The target is an alkyl sulfatase C-terminal domain-containing protein from Methanomicrobia.

Target sequence: MKITPGGFGAIDDHFVPFMPISDLLRIMAVRLNATKSLDKDMIVALSLTDMKNRAEPSDYSLHIRTGILEALPKEAETAEFTVATDSLVWKNLGLGKLDPHEAVEKGEVTITGGEPEAFYEFLGLFN

Starting minibinder sequence: SDDFYQKLLEIADELRRRAEEEPEGGDNYLRIYFAYFIADNIDNMSDEEAELLARKLEYIFRR

Backbone model:
């Protein structure tokens, strides 16, 4: 996954905590690699563990189909697996600032309903 | 014609222009991010990738 990360500083580390999840999901939708994801039809459930008392929802359905990410703020009805993590960790993963293998190894991300390898493959669909 | 590369360059210019025009806008950082994303990737895109990216960005920033 290769994007020139924040070369002009729009997404610098000090701003990431204040960035809305909806903006991150828009960034991820743009970064979804068309070629890698054209033959996909999969749903991943995202559960953000630190959203109690925040305005944004804690649960998202991430549906990849034919090169498109549809991210909806709702519990996924079916999903290949669930990703549980706090919002800062998720934003750093989606921006390419954090290695997903390290995040899982350190317990910052919990995968349920599937194997961590499926999570690495999922994130590998993004540039 | 369907020159999506030229369309992407125009989108990047518009994103920068909108950020300058509305300096207090909450989306300005995102506009600048996508303008740089286009600049950084445009030389390595196929026609199909450029078309999809242009459509995604038009949807995100639709008037």
């Amino acid at each position: 996954m290769k994007i020139t990360p924040g070369g002009f500083g729009a997404i610098d580390d000090h701003f990431v905590p204040f960035m809305p999840i909806s903006d991150l999901l828009r960034i991820m939708a743009v970064r979804l690699n068309a070629t890698k994801s054209l033959d996909k039809d999969m749903i991943v459930a995202l559960s953000l563990t630190d959203m109690k008392n925040r305005a944004e929802p804690s649960d998202y359905s991430l549906h990849i189909r034919t090169g498109i990410l549809e991210a909806l703020p709702k519990e996924a009805e079916t999903a290949e697996f669930t990703v549980a993590t706090d919002s800062l960790v998720w934003k750093n993963l989606g921006l390419g600032k954090l290695d997903p293998h390290e995040a899982v190894e350190k317990g910052e991300v919990t995968i349920t309903g599937g194997e961590p390898e499926a999570f690495y493959e999922f994130l590998g669909l993004f540039n | 014609s369907d020159d999506f590369y030229q369309k992407l360059l125009e989108i990047a210019d518009e994103l920068r222009r909108r950020a300058e025009e509305e300096p207090e806008g909450g989306d300005n950082y995102l506009r600048i991010y996508f303008a740089y994303f286009i600049a950084d990737n445009i030389d390595n895109m196929s026609d199909e990738e450029a078309e999809l990216l242009a459509r995604k960005l038009e949807y995100i920033f639709r008037r």

All structures and outcomes described here are computed rather than measured, and real binding may differ.

## Candidate 1: position 56

Swapping binder lysine 56 to glutamine is predicted to weaken binding. In the starting design, Lys56 on helix 3 hydrogen-bonds to the backbone of target Ala29 and Gly67, whereas the glutamine only rests against Ala29. The missing bonds probably outweigh new packing elsewhere, and the starting design remains the parent.

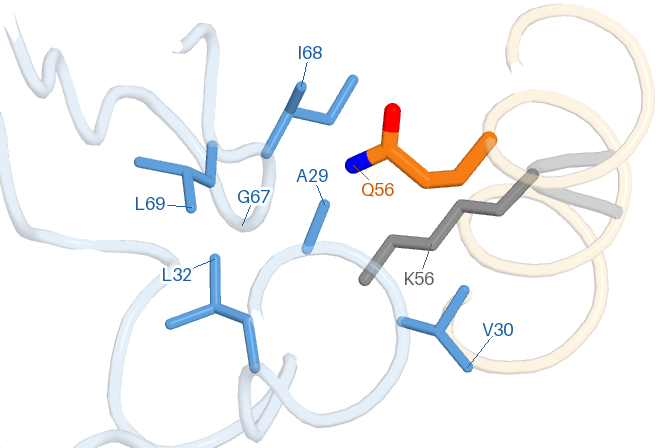
Binder lysine 56 (gray) to glutamine (orange), with target residues including Ala29 and Gly67 in blue. These views use one predicted model apiece and draw its polar contacts as dashes; the description keeps to bonds found in a majority of the models.

## Candidate 2: position 33

Changing binder tyrosine 33 to phenylalanine is disfavored by the calculation. Either ring on helix 2 lies against target Ile11 and Ile27, so the local contacts do not explain the result. Farther away, binder Ile60 loses its packing against target Arg26.

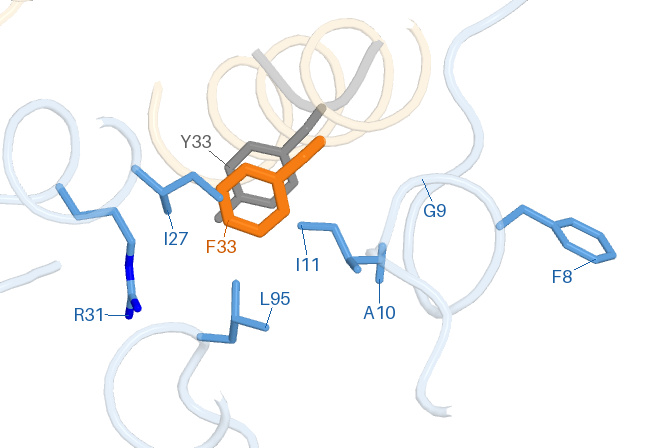
Tyrosine 33 to phenylalanine, near target Gly9, Ile11 and Ile27.

## Candidate 3: position 37

Predicted affinity decreases on swapping binder phenylalanine 37 to methionine. The ring sits against target Ile3 and Val30, while methionine only grazes Val30. A flexible chain seems to cover this nonpolar patch less well than a broad ring.

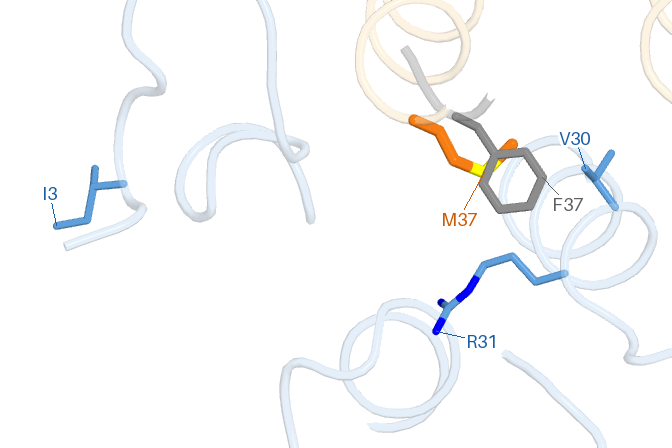
Phenylalanine 37 to methionine, with target Ile3, Val30 and Arg31.

## Candidate 4: position 37

Swapping binder phenylalanine 37 to tyrosine is predicted to strengthen binding. The ring keeps target Val30, exchanges Ile3 for Arg31 and gains a hydrogen bond to Asn127. Tyrosine plausibly suits this spot because it offers both an aromatic face and a hydroxyl for a polar neighbor. This candidate becomes the parent.

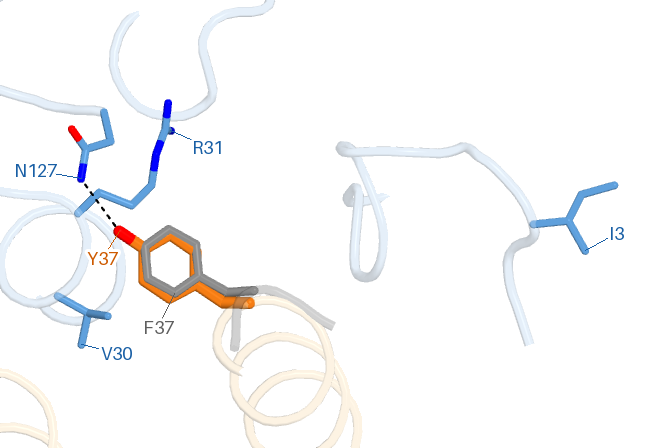
Phenylalanine 37 to tyrosine, with target Ile3, Val30, Arg31 and Asn127.

## Candidate 5: positions 33, 48 and 53

Three binder swaps, tyrosine 33 to isoleucine, glutamate 48 to tyrosine and leucine 53 to lysine, are together computed to be unfavorable. Tyr48 gains packing against target Ala34 and Leu38, and Lys53 hydrogen-bonds to the backbone of target Val30 and Leu32. However, the smaller Ile33 no longer reaches target Ile27, binder Tyr36 leaves target Phe8 and Gly9, and binder Tyr37 loses its bond to target Asn127. The losses appear to dominate, though no single swap can be blamed.

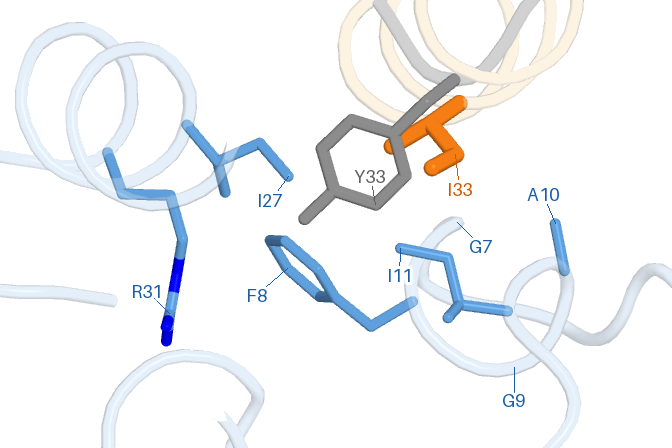
Tyrosine 33 to isoleucine, near target Phe8, Ile11 and Ile27.

## Candidate 6: position 36

The calculation favors changing binder tyrosine 36 to asparagine. The tyrosine lies against target loop residues Phe8 and Gly9, whereas asparagine just brushes Phe8. Reduced contact does not readily explain the gain, although a bulky ring may fit awkwardly beside this loop. Asn36 joins Tyr37 in the parent.

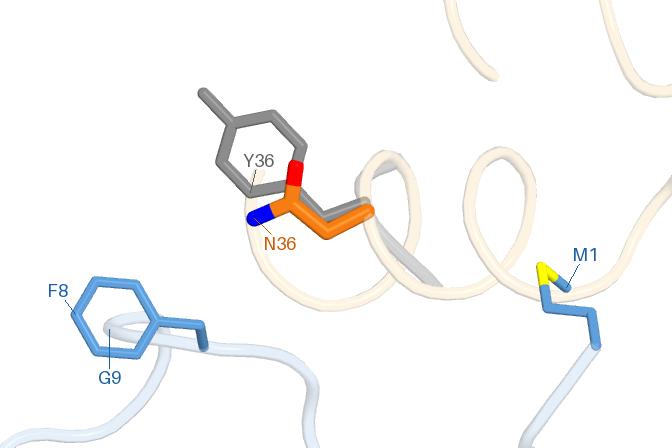
Tyrosine 36 to asparagine, with target Met1, Phe8 and Gly9.

## Candidate 7: position 37

Predicted binding is much weaker on returning binder tyrosine 37 to phenylalanine. The ring again meets target Ile3 and Val30, giving up Arg31 and the hydrogen bond to Asn127. The two side chains differ only by a hydroxyl, which supports that group's value in this pose.

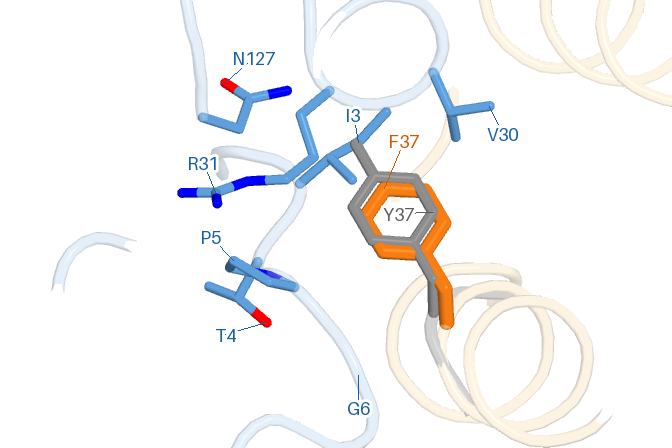
Tyrosine 37 to phenylalanine, near target Ile3, Val30, Arg31 and Asn127.

## Candidate 8: position 29

Swapping binder tyrosine 29 to phenylalanine sharply decreases predicted affinity. Packing against target Ile11, Phe15, Met19 and Asp23 survives, but the hydrogen bond to Asp23 disappears. So do the bonds from binder Tyr37 to target Asn127 and from binder Glu49 to target Thr35. In this parent, the hydroxyl may help hold the wider interface in register.

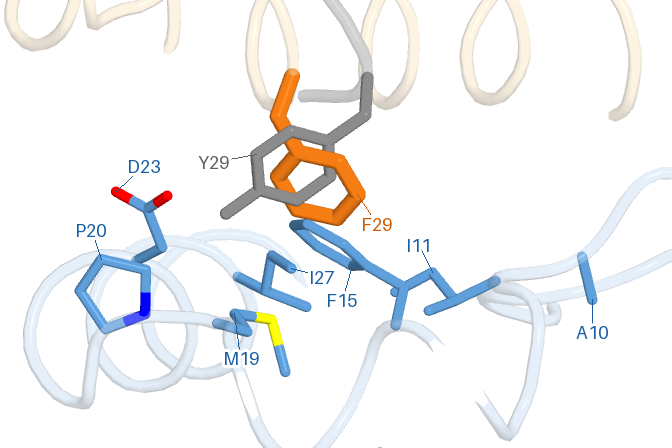
Tyrosine 29 to phenylalanine, among target Ile11, Phe15, Met19 and Asp23.

## Candidate 9: positions 34, 37 and 41

Combining binder phenylalanine 34 to valine, tyrosine 37 to phenylalanine and asparagine 41 to glutamate is strongly disfavored by the calculation. Phe34 covers target Ile27 and Val30, but the short valine scarcely reaches Val30. Phe37 lacks the bond to target Asn127, while Glu41 gains contact with target Phe8. Candidate 7 suggests that the swap at 37 could suffice for the decline, leaving the cost of valine uncertain.

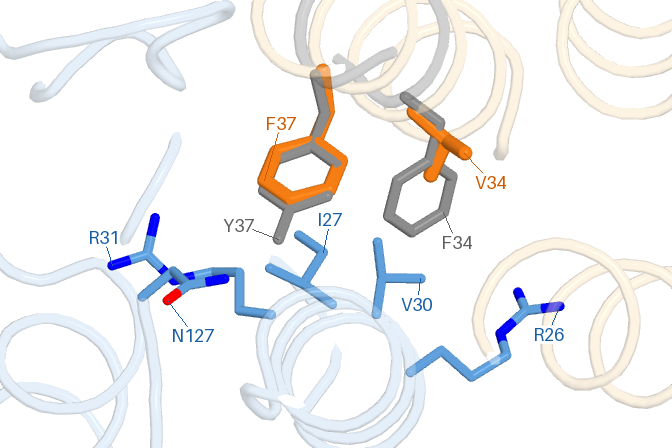
Tyrosine 37 to phenylalanine and phenylalanine 34 to valine, with target Ile27, Val30, Arg31 and Asn127.

## Candidate 10: position 40

Changing binder aspartate 40 to glutamate leaves predicted binding essentially unchanged. Aspartate only skims target Thr4 and Gly7, and the longer acid finds no lasting partner, so little seems to be at stake. The parent keeps Asp40.

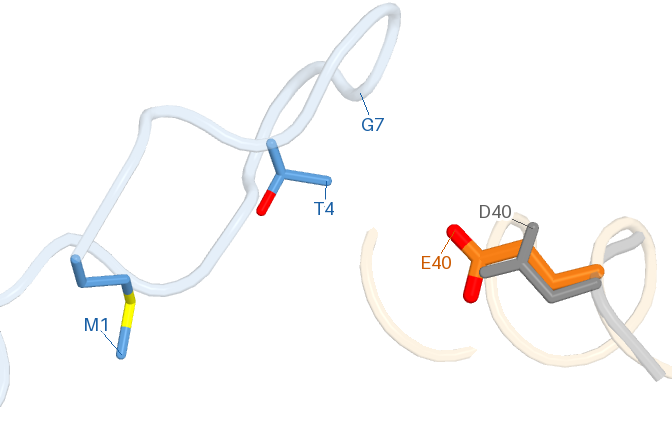
Aspartate 40 to glutamate, with target Met1, Thr4 and Gly7.

## Candidate 11: position 53

The swap of binder leucine 53 to histidine is computed to be unfavorable. Histidine turns a glancing contact with target Val30 into a hydrogen bond to its backbone, but binder Glu49 loses its bond to target Thr35. The new bond may not repay the disturbance nearby.

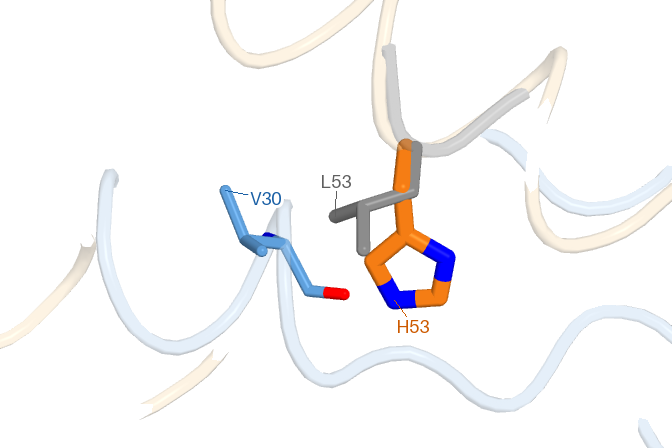
Leucine 53 to histidine, beside target Val30.

## Candidate 12: position 41

Predicted affinity holds about level when the only swap is binder asparagine 41 to glutamate. Asparagine has no persistent contact, and glutamate comes just within reach of target Asn127. This suggests that the other two swaps drive the decline in candidate 9. The parent retains Asn41.

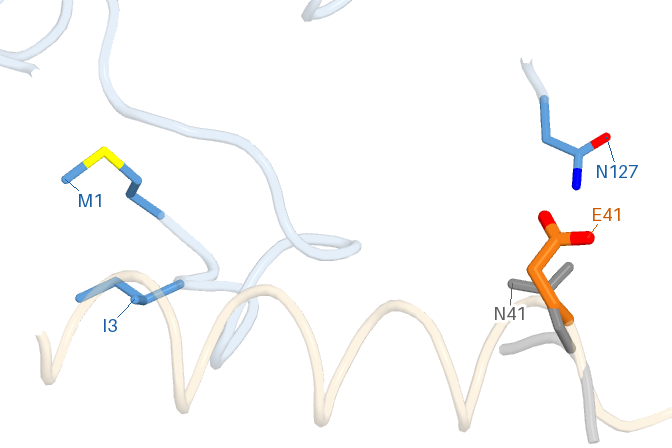
Asparagine 41 to glutamate, with target Met1, Ile3 and Asn127.

## Candidate 13: positions 41, 49 and 52

Together, binder asparagine 41 to threonine, glutamate 49 to lysine and leucine 52 to phenylalanine are predicted to weaken binding greatly. Position 41 stays unengaged, the charge reversal at 49 removes the hydrogen bond to target Thr35, and residue 52 moves its packing from target Gly67 to Ala34. Binder Tyr37 also loses its bond to target Asn127. The lost polar links are a likely cause, but the swaps cannot be judged separately.

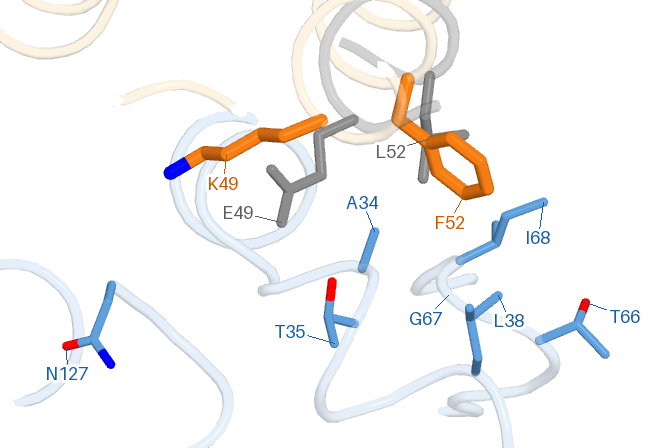
Leucine 52 to phenylalanine and glutamate 49 to lysine, near target Ala34, Thr35 and Gly67.

## Candidate 14: position 56

The calculation strongly disfavors swapping binder lysine 56 to asparagine. Lysine's hydrogen bonds to the backbone of target Ala29 and Gly67 give way to faint contacts with those residues and Ile68. Asparagine can donate hydrogen bonds, but it is probably too short to deliver them here.

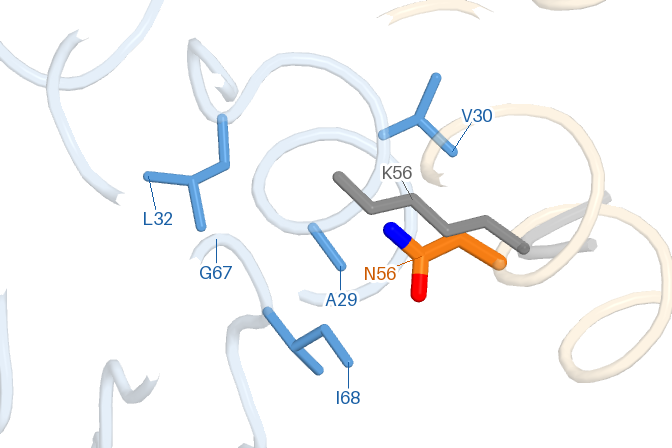
Lysine 56 to asparagine, near target Ala29, Gly67 and Ile68.

## Candidate 15: position 49

Predicted binding is weaker after changing binder glutamate 49 to histidine. The ring rests against target Ala34 instead of hydrogen-bonding to Thr35, and the bond between binder Tyr37 and target Asn127 goes too. As with lysine at this position, the replacement seems a poor substitute for the carboxylate as a partner for Thr35.

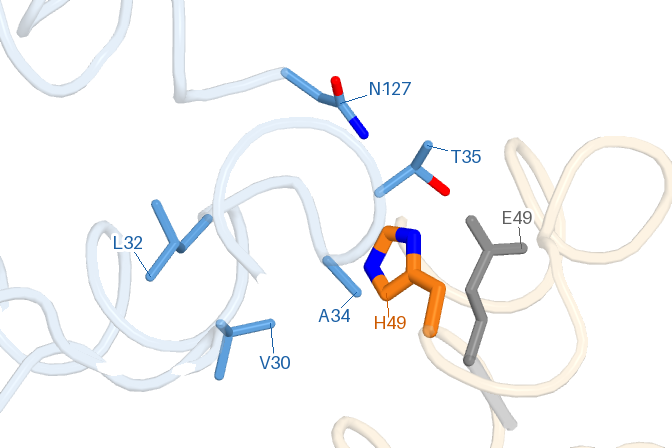
Glutamate 49 to histidine, with target Ala34, Thr35 and Asn127.

## Candidate 16: positions 29, 53 and 56

With binder tyrosine 29 to phenylalanine, leucine 53 to lysine and lysine 56 to glutamine combined, predicted affinity increases greatly. The binder settles into a different pose. Where leucine only grazes target Val30, Lys53 hydrogen-bonds to the backbone of Val30 and Leu32. Gln56 preserves the backbone bonds to target Ala29 and Gly67 and adds Leu32. Phe29 keeps target Ile11 and Met19 but releases Phe15 and Asp23.

The shift reaches other residues too. Binder Asp27, close to the like charge of target Asp23 in the parent, now forms a salt bridge with target Arg26, and binder Tyr33 hydrogen-bonds to the backbone of target Gly9. Binder Tyr37 leaves target Val30, Arg31 and Asn127 for Gly7 and Phe8.

Phe29 and Gln56 are each disfavored alone in their earlier parents, and Lys53 appears in a disfavored trio. The swaps therefore seem to depend on their setting, perhaps because the new pose replaces bonds that the old one needs. None can take sole credit, and all three are kept.

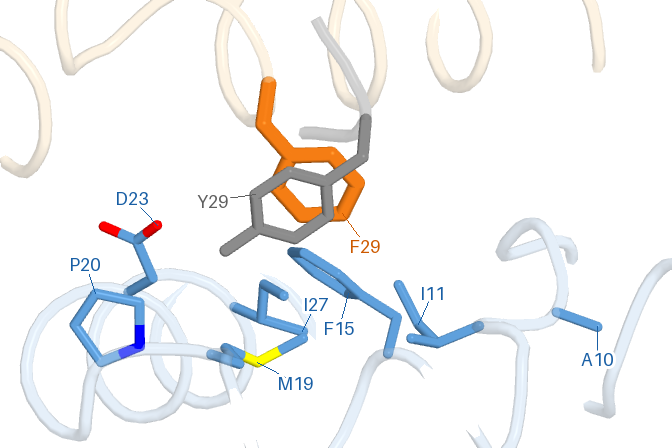
Tyrosine 29 to phenylalanine, with target Ile11, Phe15, Met19 and Asp23.

## The resulting design

Candidate 16 is the best overall, with far stronger predicted binding than the starting design. It carries Phe29, Asn36, Tyr37, Lys53 and Gln56.

Final sequence: SDDFYQKLLEIADELRRRAEEEPEGGDNFLRIYFANYIADNIDNMSDEEAELKARQLEYIFRR

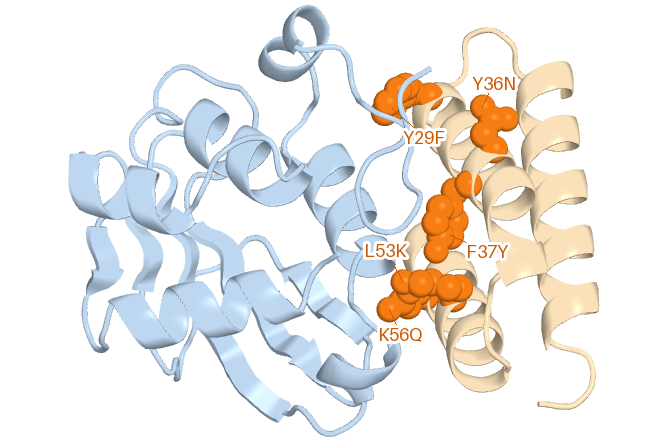
The final complex, with the target in pale blue, the binder in pale orange and side chains that differ from the start as orange spheres.

## What the target wants

On binder helix 2, the predictions favor large nonpolar surfaces. An aromatic ring at 29 covers target Ile11 and Met19, while binder Leu30, Tyr33 and Phe34 gather around target Ile27. Tyrosine is preferred to phenylalanine at binder positions 33 and 37, at least in the earlier pose, and the smaller asparagine is preferred to tyrosine at 36. An acid at binder position 27 can pair with target Arg26.

On helix 3, the predictions favor long hydrogen-bond donors that reach the target backbone at Ala29, Val30, Leu32 and Gly67. The best arrangement is binder Lys53 and Gln56 together with Phe29, flanked by nonpolar packing from Leu52, Leu57 and Ile60. Outside that combination, the calculation prefers Tyr29 and Lys56, along with Glu49 as a partner for target Thr35.

The predictions argue against methionine at binder position 37, histidine at 49 or 53, a short side chain at 56, and any swap that gives up a hydrogen bond without a compensating gain. Glutamate at the peripheral positions 40 and 41 makes little computed difference in the earlier pose.